User: Which surface of the target, a DUF1850 domain-containing protein, does this 79-residue minibinder cover?

Target: MHRQALRLVALFLICLPFAEAGEFPASAPASARLMVILEQGETLVAFTAPVGTRWCIQWNHSVAKFTVLDCYRNVAGVMQLERSHQPDFAAGLGHVEGRGEQVSDGHGGYWINAIHEPVPNNRYVLRVGSPAVNHQVVWPDGEHPAISLSDSAAGQRVTILLAEPHAIPRE

Starting binder: GLSSEERAQVRIFERALMGRQNDYLEKHGKGEEELKEILKLTMRGKFEEAKKVLEKLPEKDEIPEEILEAIEKIEKIMS

Computed backbone of the complex, before any changes:
């Protein structure tokens, strides 16, 4: 009896669900989030990333002695790679149709622009590099501070996920 | 041509390849010239040549096997 009464009280407090749970625009939706999830399922970090938000994964490639930038955007709920900065000797597959527009930076690197590659299922696995590799999430428009993944998760696999907006869960 | 999803898959394997090259160099401290050549050849679609250079790496642990896997996955999509 008391357990059902507690659930009914909780459901009564959530009586708003018909106003929020349906297809009706009863409240502001929660923002989409860029999430970094540890292999065990724990969330390492999460950032608000509404439609139009841009971020880059920055990291050092030790062999090329080059800092790579892979830059994404939330395009109508889809994580889409837009541009990348990478060493010029790695640009060869850029001749594949639809792999973007290569622009030399004059210093041994290329920007590849207009990539338009949707990430399948809004997620991919990243093996987080050492502190020297220093995988970071960086925000060219300044929405968040840069966060080093290598500082906390070096050597681990993480899932980089763009999660759809949802109602903020009550704690 | 490749679909946008196939292009995204190729890029994922390119990044996995590059990441394991970092791991190899950090673990073994050698093979930098071979690793650079492997990346260059792979990115130019010269997959058999890349595999031959891979065989020259001085240390034969799980990392070269994973680099080979990445090359083969890229080759499969690109063929």
């Amino acid at each position: 009896m008391h357990r059902q009464a507690l659930r009914l009280v909780a459901l009564f407090l959530i009586c708003l669900p018909f106003a929020e749970a349906g297809e009706f625009p009863a409240s502001a939706p929660a923002s989409a989030r860029l999430m970094v999830i540890l292999e065990q399922g724990e969330t390492l970090v999460a950032f608000t990333a509404p439609v139009g938000t841009r971020w880059c994964i920055q990291w050092n490639h030790s062999v090329a002695k080059f800092t790579v930038l892979d830059c994404y955007r939330n395009v109508a709920g889809v994580m889409q790679l837009e541009r990348s900065h990478q060493p010029d000797f790695a640009a060869g597959l850029g001749h594949v149709e639809g792999r973007g527009e290569q622009v030399s930076d004059g210093h041994g690197g290329y920007w590849i622009n207009a990539i338009h590659e949707p990430v399948p299922n809004n997620r991919y696995v990243l093996r987080v590099g050492s502190p020297a590799v220093n995988h970071q999430v960086v925000w060219p428009d300044g929405e968040h501070p840069a966060i080093s993944l290598s500082d906390s998760a070096a050597g681990q696999r993480v899932t980089i996920l763009l999660a759809e907006p949802h109602a903020i869960p009550r704690e | 041509g490749l679909s946008s999803e196939e292009r995204a898959q190729v890029r994922i394997f390119e990044r996995a390849l590059m990441g394991r090259q970092n791991d190899y160099l950090e673990k073994h401290g050698k093979g930098e010239e071979e690793l650079k050549e492997i990346l260059k050849l792979t990115m130019r679609g010269k997959f058999e040549e890349a595999k031959k250079v891979l065989e020259k790496l001085p240390e034969k642990d799980e990392i070269p096997e994973e680099i080979l896997e990445a090359i083969e996955k890229i080759e499969k999509i690109m063929s």

Reply: It covers a patch of strands and loops. The binder's first helix crosses target W59, H61 and S62, with target R99, E117 and R127 around them, while its second helix rests on target V63, F89 and L93. All structures and outcomes here are computed, and none has been measured.

User: What happens with M18H, Q21Y and K36Y together?

Reply: They are predicted to diminish binding greatly. In the first helix, H18 keeps contact with target H61 but loses methionine's packing against target W59, and Y21 gives up a hydrogen bond to H61. In the second, Y36 meets target V63 and F89 as lysine does. Uncovering W59 may matter, but no replacement is isolated, and the starting design stays.

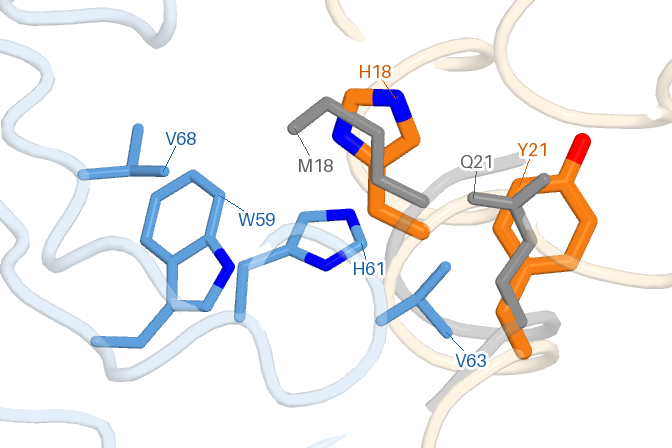
M18H and Q21Y near target W59, H61 and V63, with old side chains gray, new ones orange and target residues blue. Dashes in these pictures mark polar contacts in a single prediction; the discussion ignores those that don't recur across predictions.

User: And G1M?

Reply: It makes no appreciable difference in silico and is dropped. At the binder's tip, methionine reaches target E97 where glycine has no lasting partner, apparently to little effect.

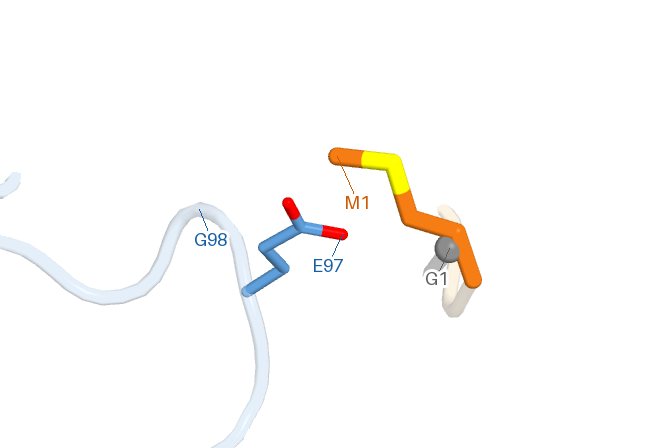
G1M beside target E97 and G98.

User: What about R15V?

Reply: This replacement is expected to help. Arginine in the first helix lies against target W59, forms a salt bridge with target D70 and hydrogen-bonds to target S84 and Q86. Valine keeps only W59. A compact nonpolar group may suit that aromatic ring better than a long charged chain that must shed water and lose flexibility. R15V becomes part of the best design so far.

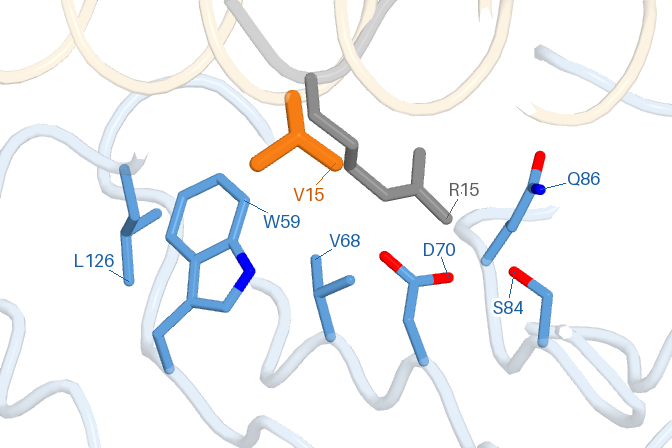
R15V among target W59, D70, S84 and Q86.

User: How does R20I fare on that background?

Reply: Predicted binding holds level, so R20 stays. Isoleucine still touches target R127 from the first helix and removes a close pairing of positive charges, but binder Q21 loses its hydrogen bond to target H61, possibly offsetting that relief.

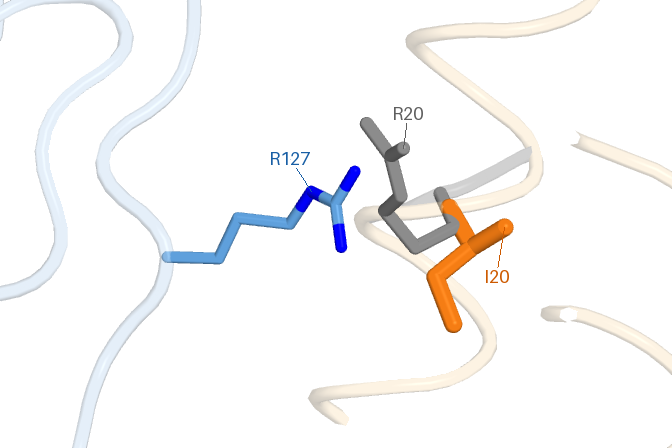
R20I next to target R127.

User: What do K36G, G45P and M78L do?

Reply: The variant is far less likely to bind, by the model, and is discarded. It cannot be placed reliably, so its contacts are unknown. Beforehand, binder K36 rests on target V63 and F89, while G45 in a loop and M78 in the fourth helix lie by target H95. Glycine might loosen the second helix, or proline might strain the loop.

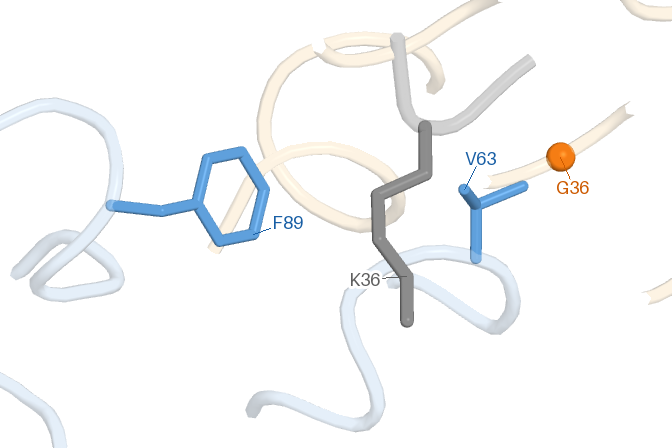
K36G near target V63 and F89, with the variant laid onto the earlier pose.

User: And E5Y, R20E and K40E?

Reply: They are computed to be neutral overall and are not kept. In the first helix, Y5 extends contact from target P118 to P120, and E20 replaces a like-charge pairing with salt bridges to target R127 and R157. In the second, E40 still meets target F89. The contacts do not explain the absence of a gain.

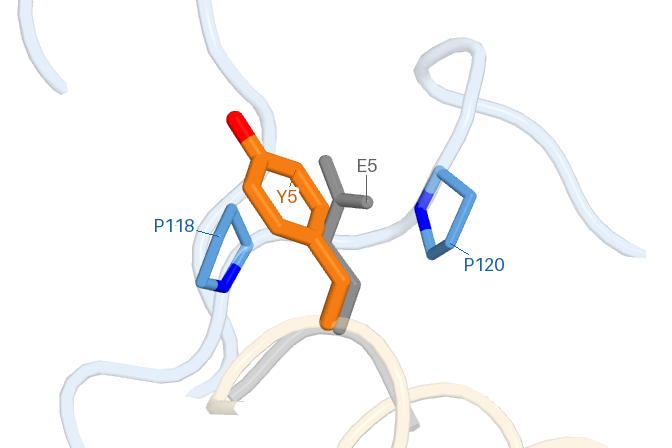
E5Y beside target P118 and P120.

User: How about L25N, E26S and L35F?

Reply: This trial underperforms badly in silico and is set aside, with no dependable placement on the target. In the best design so far, binder L25 touches target S62, binder E26 hydrogen-bonds to target S130, and binder L35 meets target V63. Disturbing both helices around the same target loop may be too much.

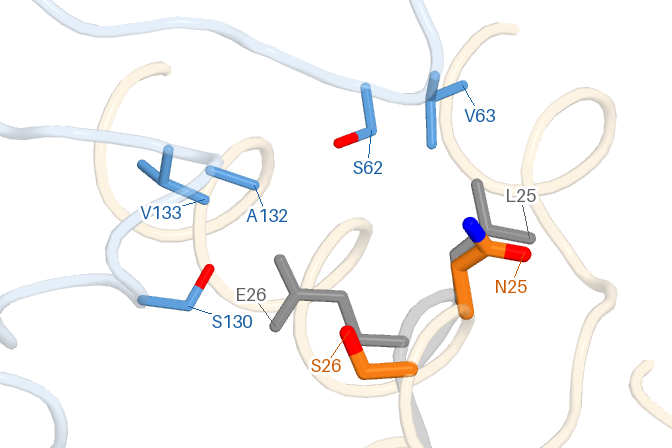
E26S and L25N near target S62, V63 and S130, with the variant laid onto the earlier pose.

User: What does K40F do?

Reply: The model sees little change, and lysine stays. Either side chain leans on target F89 from the second helix, so an aromatic partner seems to offer no more than lysine's hydrocarbon stem.

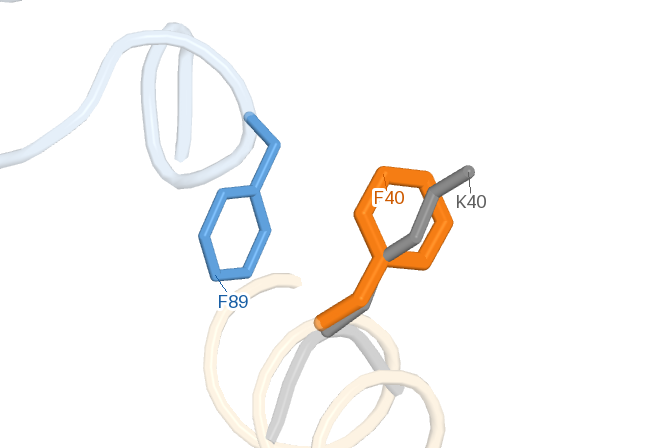
K40F against target F89.

User: And R7M, Q21I and N22E?

Reply: These first-helix replacements are expected to hurt and are dropped. M7 keeps packing against target V96 and E117 but loses the hydrogen bond to the target's E97 backbone. I21 trades a hydrogen bond with target H61 for contact with target V63. E22 bonds to target H61, S62 and V63, though no longer to N60. Lost polar contacts or glutamate's extra length could be responsible.

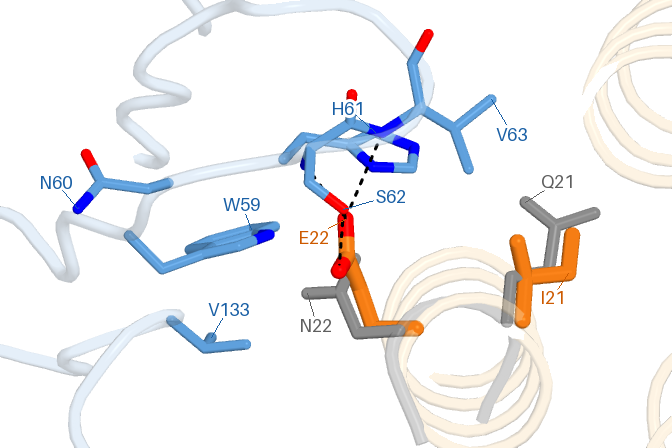
N22E and Q21I around target N60, H61, S62 and V63.

User: What about L2M?

Reply: Binding is predicted to stay much the same, so leucine remains. It has no stable partner in the binder's opening loop, and methionine only grazes target V96.

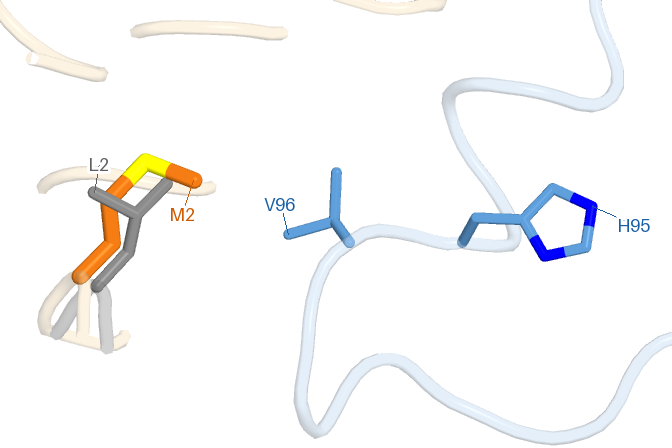
L2M near target H95 and V96.

User: And L35F alone?

Reply: It is computed to be unfavorable and is rejected. Phenylalanine meets target V63 as leucine does, but neighboring binder K36 loses target F89, and binder N22 loses a hydrogen bond to target S62. The bulkier ring may shift how the second helix sits.

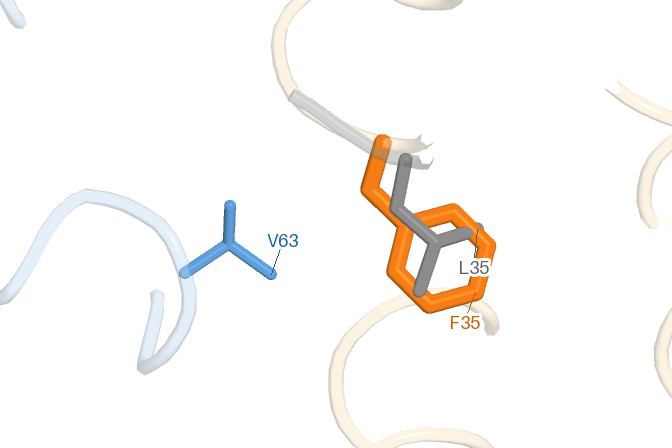
L35F against target V63.

User: How do R7K, E32K and E66Q fare?

Reply: They roughly tie with the best design so far in silico and are not adopted. K7 preserves arginine's contacts and adds a backbone hydrogen bond to target R99. K32 in the second helix turns a salt bridge with target K65 into a like-charge pairing, and Q66 in the fourth loses one with target R127. Those bridges may matter little, or gains may mask their loss.

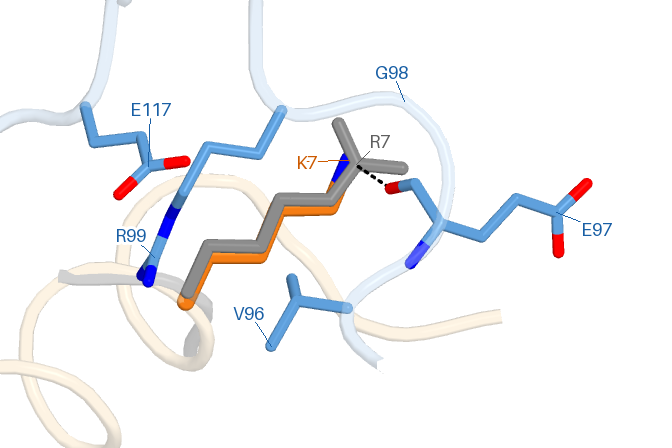
R7K among target V96, E97, R99 and E117.

User: What about R20D, N22A and E32Q?

Reply: The variant is about as likely to bind, by the model, and is not carried forward. D20 pairs its negative charge with target R127, Q32 loses the bridge to target K65, and A22 still touches target H61 but forfeits asparagine's hydrogen bonds to target N60 and S62. A small residue at 22 seems tolerable, at least in this company.

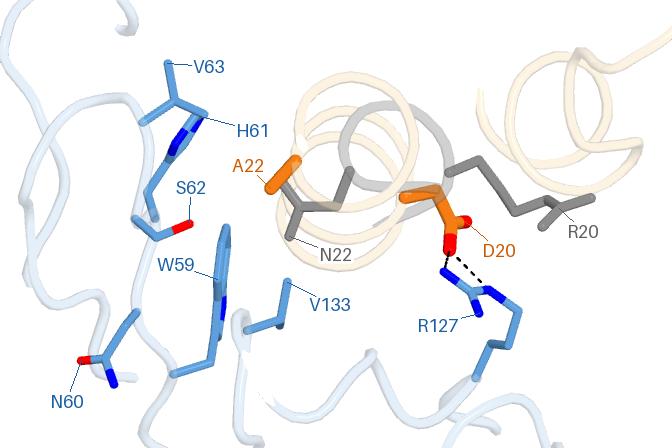
N22A and R20D near target H61, S62 and R127.

User: And N22L?

Reply: It is expected to hurt severely, so asparagine stays. Leucine adds contact with target W59 and V63 but cannot make the side-chain hydrogen bonds to target N60 and S62. Binder M18, Q21 and L25 also lose contacts with target H61 or S62. Given the alanine trial, nonpolar bulk may matter more than the missing bonds alone.

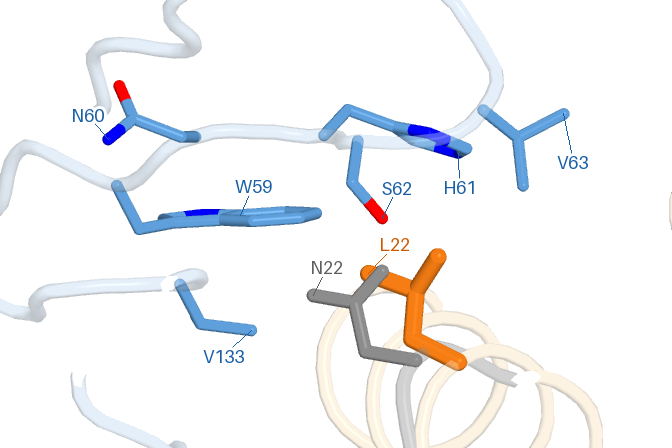
N22L among target W59, H61, S62 and V133.

User: What happens with R7K, N22D and R44K?

Reply: Together they are predicted to boost binding, and all are carried forward. K7 again adds a backbone hydrogen bond to target R99. D22 keeps bonding to target S62 and gains a hydrogen bond to target H61 in place of the one to N60. K44, in the second helix, exchanges a bond to the target's F89 backbone for packing against target L93. Aspartate plausibly fits as an acceptor of asparagine's size, but the credit cannot be divided.

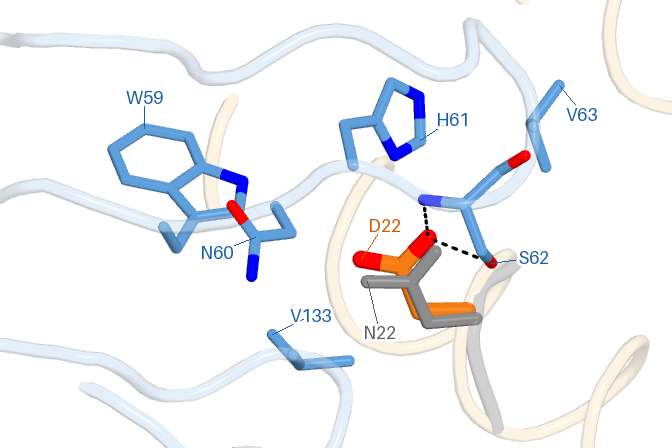
N22D beside target N60, H61, S62 and V133.

User: And K7E, I12V and E26N?

Reply: This set underperforms by a wide margin in silico and is discarded, with no trustworthy bound arrangement. It alters first-helix residues that contact the target: K7 at V96, E97, R99 and E117, I12 at Y124, and E26 at S130. Glutamate near the target's acidic E97 and E117 could be repelled, though that is only an inference.

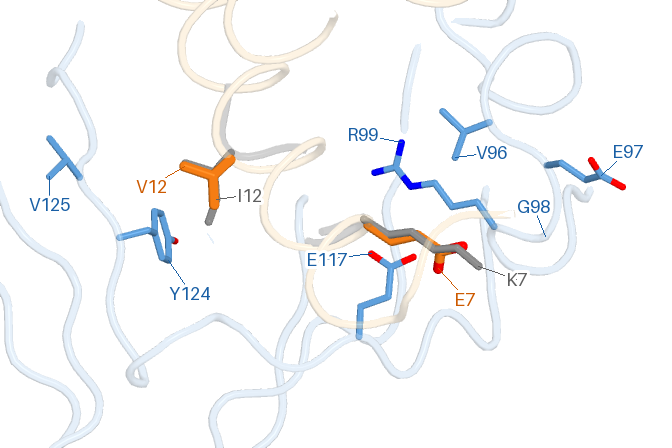
K7E and I12V near target E97, R99, E117 and Y124.

User: How about M43S, K44Y and E66F?

Reply: Predicted binding hardly moves, and they are not kept. In the second helix, S43 swaps methionine's glancing contacts for one with target G92, while Y44 leaves target L93 and merely brushes target F89 and H95. Binder position 66 has no persistent partner before or after.

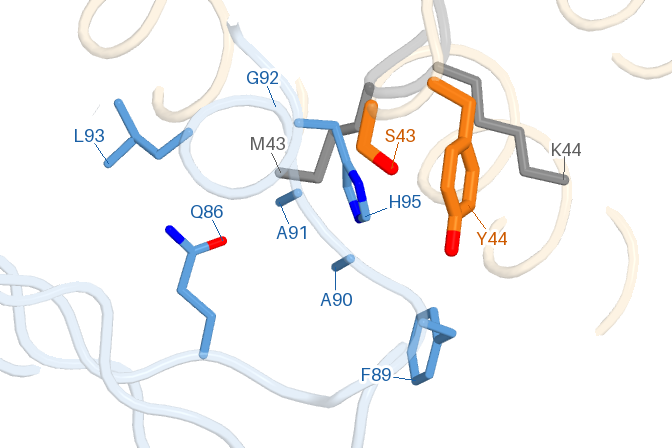
M43S and K44Y near target F89, G92, L93 and H95.

User: Which design comes out best overall?

Reply: The one carrying R7K, R15V, N22D and R44K, which far outperforms the start in silico and has a confidently predicted interface.

Final binder: GLSSEEKAQVRIFEVALMGRQDDYLEKHGKGEEELKEILKLTMKGKFEEAKKVLEKLPEKDEIPEEILEAIEKIEKIMS

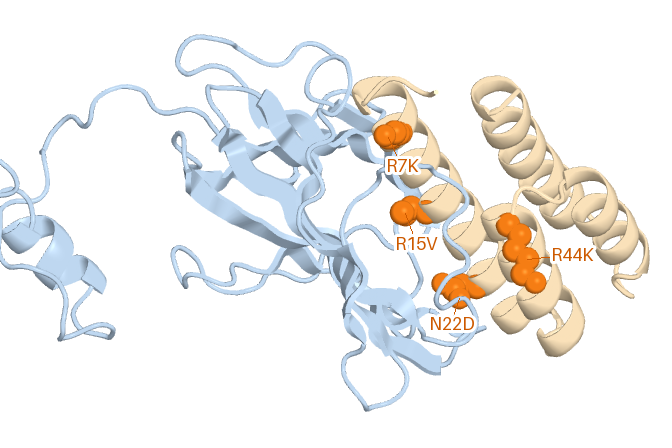
The final complex, with the target pale blue, the binder pale orange and side chains that differ from the start as orange spheres.

User: What does this target want from a binder?

Reply: The predictions favor a first helix fitted closely around target W59, H61 and S62. On the binder, that means compact, nonpolar valine at 15, methionine retained at 18, and a short hydrogen-bond acceptor such as aspartate at 22. They also favor keeping a positive side chain at binder 7, near target E97 and E117. Binder L25, L35, K36 and L39 supply aliphatic packing across target V63 and F89, and binder K44 reaches target L93.

The predictions argue most directly against leucine at 22 and phenylalanine at 35. Histidine at 18, glutamate at 7, glycine at 36 and proline at 45 are suspect only as members of unfavorable combinations. Extra contacts at the binder's tip, salt bridges from position 20 and an aromatic ring at 40 show no computed advantage.